Biochemist: The target is a DUF1801 domain-containing protein from a Candidatus Poseidoniales archaeon, and the binder is a nanobody, numbered sequentially.

Target: MVGRSPDCATVERMVHADRRPRRVMANLKKVQSGESIDEWMDRIPQPQQASLRWLRSLLHGVEGLHETVKWAHPCYAYNGLDLFSLTWSKGHVNLQLWKGIHLENPFGVVEGTGKEARHIKVKNGQPRPEEAVITAIGSTVAMVDSGEA

Starting nanobody: QVQLVESGGSLVQPGGSLRLSCAASGRTSQIIAIGWFRQAPGKEREFVAAIRLKSGTTNYADSAKGRFTLSRDNTKNTVYLQMNSLKPDDTAVYYCAASPLRIKGLDEIFFLYWGQGTQVTVSS

Predicted structure:
Amino acid sequence: MVGRSPDCATVERMVHADRRPRRVMANLKKVQSGESIDEWMDRIPQPQQASLRWLRSLLHGVEGLHETVKWAHPCYAYNGLDLFSLTWSKGHVNLQLWKGIHLENPFGVVEGTGKEARHIKVKNGQPRPEEAVITAIGSTVAMVDSGEA
Amino acid sequence: QVQLVESGGSLVQPGGSLRLSCAASGRTSQIIAIGWFRQAPGKEREFVAAIRLKSGTTNYADSAKGRFTLSRDNTKNTVYLQMNSLKPDDTAVYYCAASPLRIKGLDEIFFLYWGQGTQVTVSS
């Protein structure tokens, strides 16, 4: 029906066809509703996936950390306190340090200007800041154990 | 930064004993655990044993259980590995390593600081 003007039926068809959703585009960096952390990890592009798997392996190795999804990201709690999370972007991944203001920064890679939160970037194509990451994780847990956080 | 120095490696006969020492220096307040790893010729480095410095809690590889004992000096910053009933298969370079993490795993990726190693040879 070439040239037929849109009418109520065409508007519904346009709404139907053009409303093929102007998608509520899920932020693909976030864990989706019903998605596990494993499923989220599996769909992340390289090299970010490898960097996140490395960070996750370190966090999984720490006694007393509990992994959950909070605020649509992997979150790691110790004694009921949320201490770390994992996020990623196009050029890097982050270890989020929710008590990071209290950390020494001996390697100069702890960044951020929030009230308490800091982060360490693991940049695509660059050496991993292994010593800084491990030190930050250890210092954060030690701080909670001593009652300073 | 932390420095670790191993000592006590020697040649011993099968069935003999050795005591290895690991002395830590530098910013040792950040060390939570000290462990021992070993690398035999042509093999991957493997975990032997670890001790948490505050609690004294120990973990041993299956190959070490019943024969090796970790302890620490009351003055701190020195850890000992007592190795008894030594076998030729125990021949290796033994490395001391330290972690600022409270670790439930025994993987070397959790150990940040490493000594240069001490040679243990079990042979007649």

How does it sit?

Structural biologist: All structures and binding changes here are computed, not measured. The nanobody's CDR3 lies across two target helices and a loop. Its P100, L101 and L112 cover the target's I134, while I109 and F110 rest against L58. Its R102 and K104 hydrogen-bond to the target's backbone, and R52 in CDR2 pairs with the target's E63.

Biochemist: Does R27G+K104R+F110H hold the target as well as the start?

Structural biologist: Yes, about as well, by prediction. CDR1 position 27 loses only a glancing contact. R104 keeps lysine's backbone bonds to the target's H60 and G61 and adds V62 and L65. H110 still lies against L58 and G61, so a polar ring seems tolerable. The start remains the current lead.

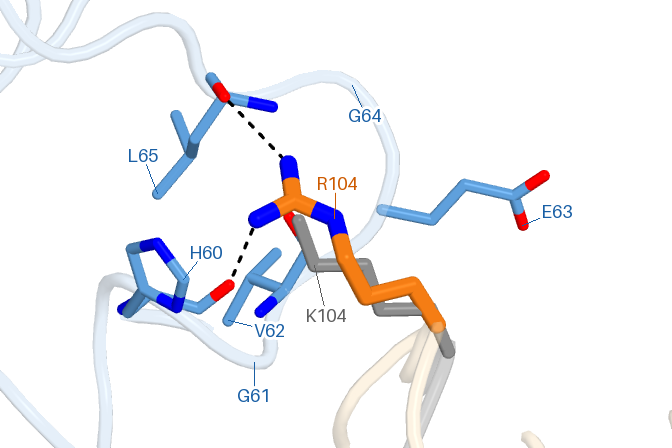
K104R beside target residues H60 to L65, with the old side chain gray, the new one orange and the target blue. Only one of the repeated predictions is pictured each time, with dashes for its possible hydrogen bonds; some don't hold up in repeat predictions, and the text doesn't count them.

Biochemist: Would R27F+P100L+Y113E improve the binder?

Structural biologist: Probably not; it looks far worse, with no reliable placement on the target. Replacing P100, which covers the target's I134, may loosen CDR3, and E113 could repel the target's nearby E131.

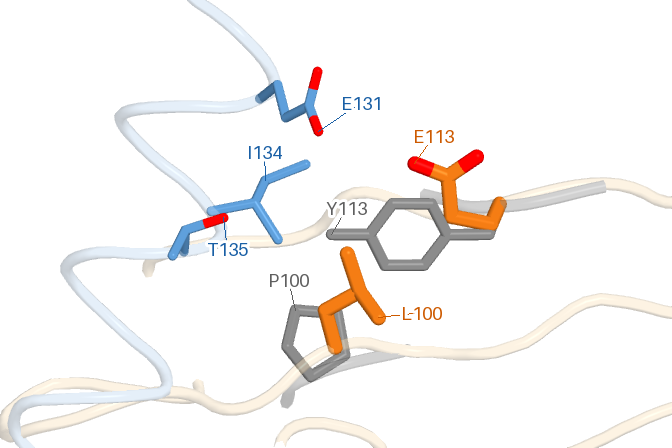
Y113E and P100L overlaid on the lead's pose, near target E131, I134 and T135.

Biochemist: Is R27Y+R52Y+G105K better, worse or a tie?

Structural biologist: A predicted tie, so the lead stays. Y52 gives up the salt bridge to the target's E63, Y27 finds no lasting partner, and K105 only grazes G61, as glycine did. That bridge appears dispensable in this combination.

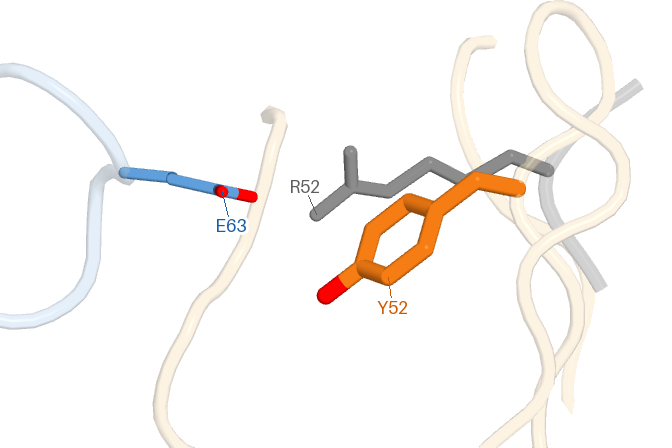
R52Y beside target E63.

Biochemist: What does P100N+K104N+L112Y do to the complex?

Structural biologist: It is predicted to weaken it greatly, leaving the docking uncertain. Asparagine may be too short to bond to the target's H60 backbone as K104 does, and two nonpolar contacts with I134 change at once.

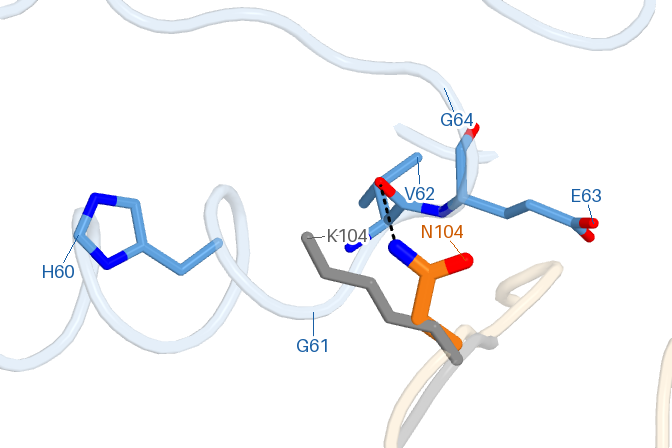
K104N beside target residues H60 to G64.

Biochemist: Does L101I+K104T+Y113K keep its grip?

Structural biologist: No, it is expected to hold less well, and no clear pose emerges. L101 nestles among the target's V62, I134 and I137, where isoleucine may fit differently. Threonine also lacks K104's reach and charge, while Y113 has little contact to lose.

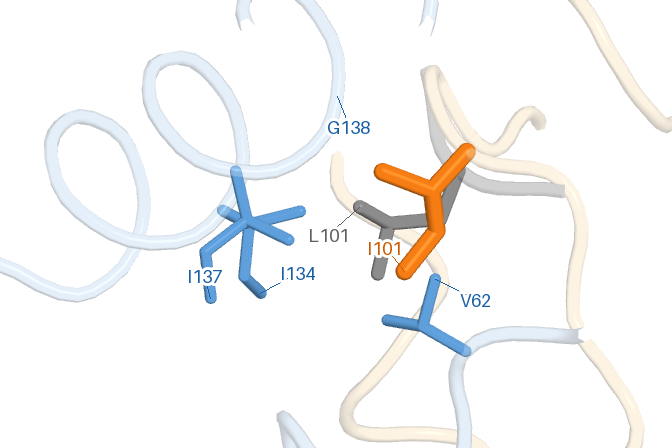
L101I among target V62, I134, I137 and G138.

Biochemist: Would R102N+G105Q+F110V help?

Structural biologist: Probably not; it looks worse, without a dependable model of the complex. The mutant removes the arginine that bonds to the target's Y78 and D145, and the ring that covers L58 and G61. I can't separate those losses.

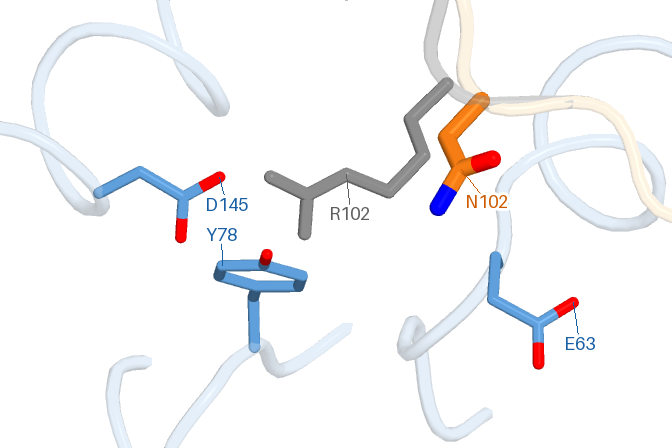
R102N near target E63, Y78 and D145.

Biochemist: How would you tag R102I+L112F+Y113W?

Structural biologist: Far worse in the prediction, with no settled pose. Isoleucine cannot make R102's polar side-chain bonds, and larger rings at 112 and 113 may crowd the target helix bearing E131 and I134.

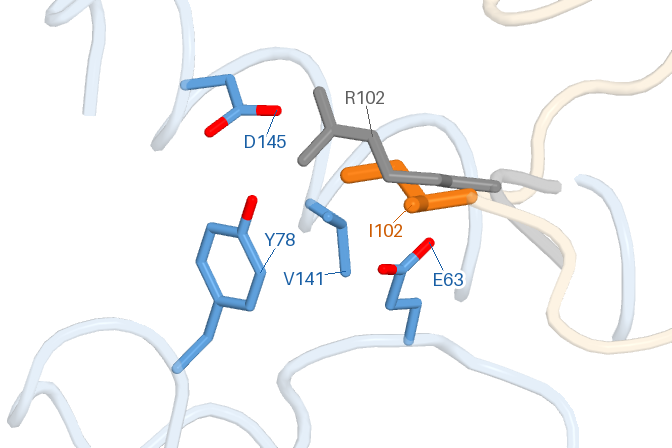
R102I near target E63, Y78, V141 and D145.

Biochemist: How does L101A+F110G+L112I affect the complex?

Structural biologist: It should weaken it sharply; the nanobody finds no convincing position. Alanine and glycine strip away much of the surface covering the target's V62, I137 and L58, a plausible cause. Isoleucine also reshapes the contact with I134.

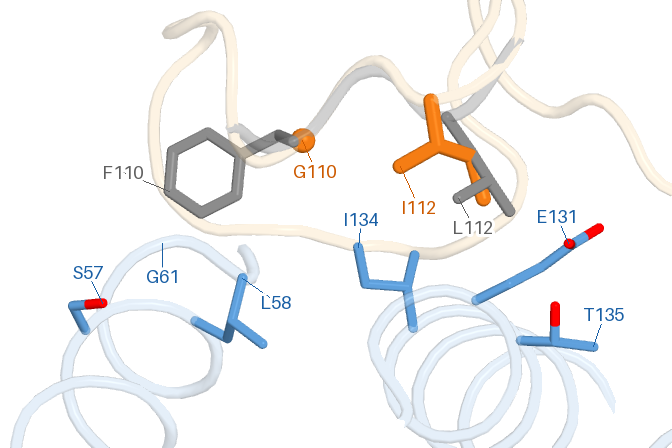
L112I and F110G overlaid on the lead's pose, near target L58, G61, E131 and I134.

Biochemist: Does L101M+F110T+L112N hold on as well as the lead?

Structural biologist: No, it is predicted to hold far less well, and its placement is unresolved. Methionine stays nonpolar, but threonine and asparagine put small polar groups where F110 and L112 meet the target's L58 and I134, probably a poor match.

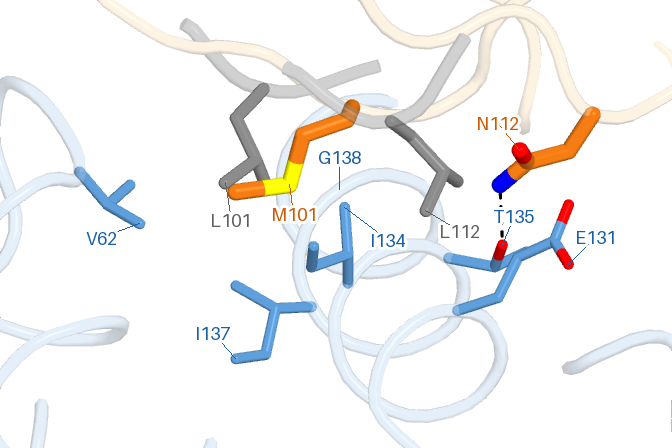
L101M and L112N near target V62, E131, I134 and I137.

Biochemist: Would S99T+L101V+R102V make a better binder?

Structural biologist: Probably, yes, and it becomes the current lead. V101 keeps the target's V62 and trades I134 and I137 for G138. V102 loses Y78 and D145 but retains the backbone bond and packing with E63, so arginine is not essential. Position 99 stays out of contact. Valines might favor an extended backbone here, but mutants with isoleucine at either position lost, and the contacts don't explain the gain.

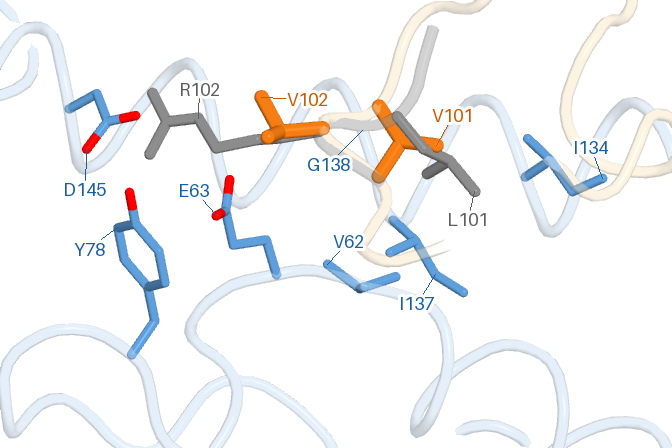
R102V and L101V near target V62, E63, Y78, I134, G138 and D145.

Biochemist: On that lead, is T57S+I103P+I109V better, worse or level?

Structural biologist: Better, by prediction, so all three carry forward. The nanobody's S57 has no steady contact, and P103 only brushes the target, as isoleucine did. V109 keeps the target's L58 but drops E130. Meanwhile P100 gains the target's T135, and F110 gains V62 and I134. Proline stiffening and a smaller residue at 109 may let CDR3 settle closer.

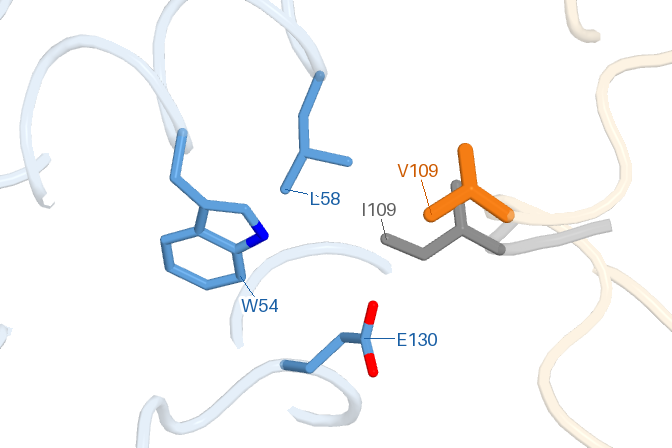
I109V near target W54, L58 and E130.

Biochemist: What does Q30I+A33V+G105E do to binding?

Structural biologist: It is predicted to strengthen it, making this the current lead. In CDR1, Q30 skims the target's E104, T135 and S139, whereas I30 skims only T135. Positions 33 and 105 have no steady contact before or after, so these contacts leave the improvement unexplained.

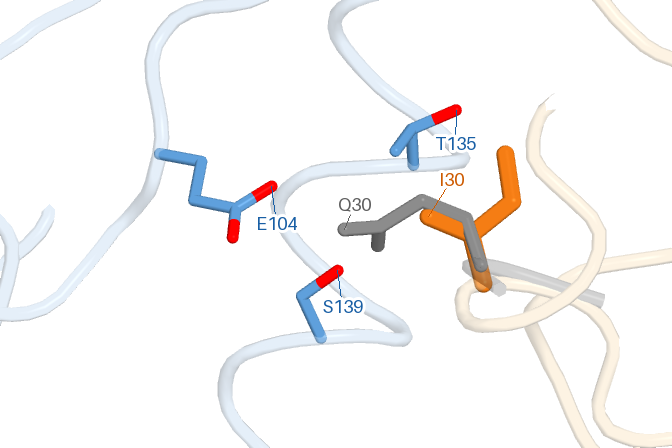
Q30I near target E104, T135 and S139.

Biochemist: Does T99V+L112S+Y113T hold as well as that lead?

Structural biologist: No, far less well in the model, with no trustworthy pose. Position 99 is off the interface, but Y113 now hydrogen-bonds to the target's E131, and L112 leans on E131 and I134. Serine and threonine are probably too short to replace them.

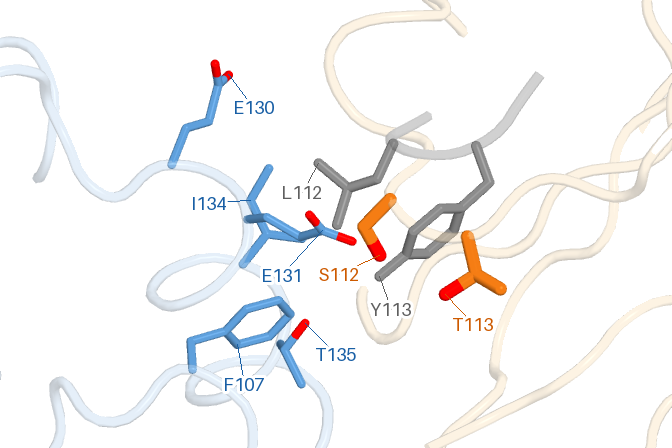
L112S and Y113T near target F107, E130, E131, I134 and T135.

Biochemist: Would R27M+V101M+L112N be an improvement?

Structural biologist: Probably not; it looks far worse. The lead's R27 forms a salt bridge with the target's E104, which M27 loses while still touching P106. M101 adds the target's I134, but N112 hardly reaches it and leaves E131. F110 slips off L58, and K104 packs less closely. The added packing apparently cannot offset those losses.

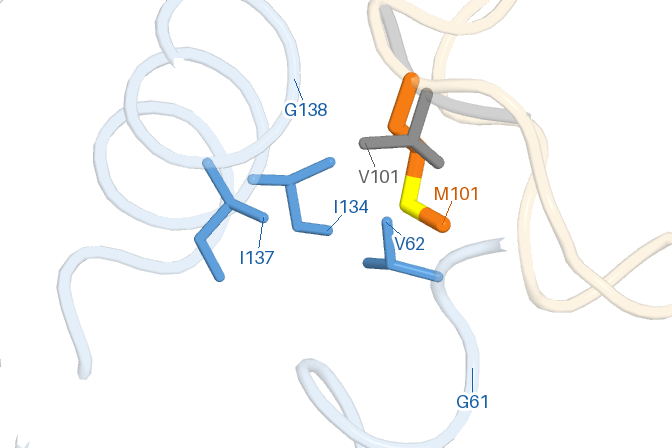
V101M near target G61, V62, I134, I137 and G138.

Biochemist: Which tag does R27W+P100Y+F110W get?

Structural biologist: Far worse, as computed, with no well-defined pose. P100 and F110 already sit against the target's I134, so bigger rings may not fit. Tryptophan at 27 also forfeits the charge pairing with the target's E104.

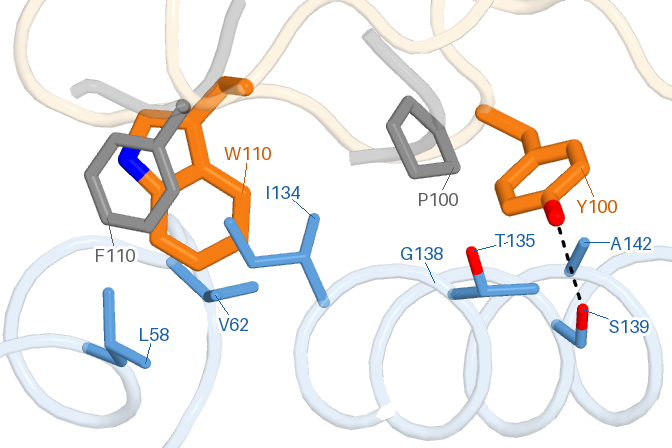
F110W and P100Y near target L58, V62, I134 and T135.

Biochemist: What does R27H+R52G+F110P do to the complex?

Structural biologist: The prediction is that it weakens it. H27 trades the salt bridge with the target's E104 for a hydrogen bond, and G52 loses E63. P110 keeps I134 but leaves L58, G61 and V62, although the nanobody's E108 and V109 move onto G61. Since mutants changing 27 and 52 tied earlier, I suspect the missing ring, though the lead has changed since.

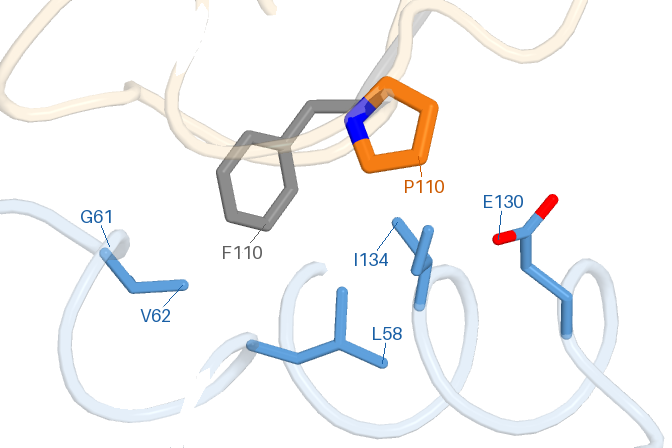
F110P near target L58, G61, V62, E130 and I134.

Biochemist: Which design comes out best overall?

Structural biologist: The one carrying Q30I+A33V+T57S+S99T+L101V+R102V+I103P+G105E+I109V. It is predicted to bind far better than the start, with a confidently modelled interface.

Its sequence: QVQLVESGGSLVQPGGSLRLSCAASGRTSIIIVIGWFRQAPGKEREFVAAIRLKSGSTNYADSAKGRFTLSRDNTKNTVYLQMNSLKPDDTAVYYCAATPVVPKELDEVFFLYWGQGTQVTVSS

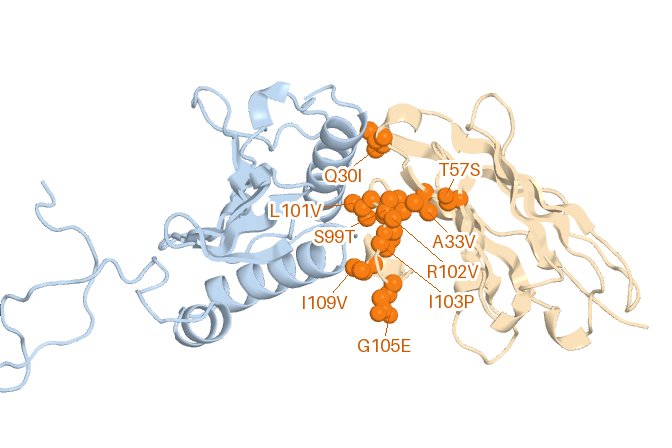
The final complex, with the target pale blue, the nanobody pale orange and the side chains that differ from the start as orange spheres.

Biochemist: So what does this target want from a binder?

Structural biologist: The predictions favor a CDR3 that covers the target's L58, V62 and I134 with closely fitting, mostly nonpolar side chains: proline at 100, valine at 101 and 109, leucine at 112, and a modest ring at 110, phenylalanine or perhaps histidine. They favor backbone bonds from 102 and 104 to the target's E63 and G61, with valine sufficient at 102 and a long, positive side chain at 104. At the rim, the nanobody's Y113, R27 and R52 meet the target's E131, E104 and E63, though both arginines were replaceable in the starting design.

Avoid replacing P100 or L112, since every mutant that does so is predicted to be far worse. Losing Y113, shortening K104, and removing or enlarging the ring at 110 also accompany predicted losses. Every substitution comes with two others, so these preferences remain inferences.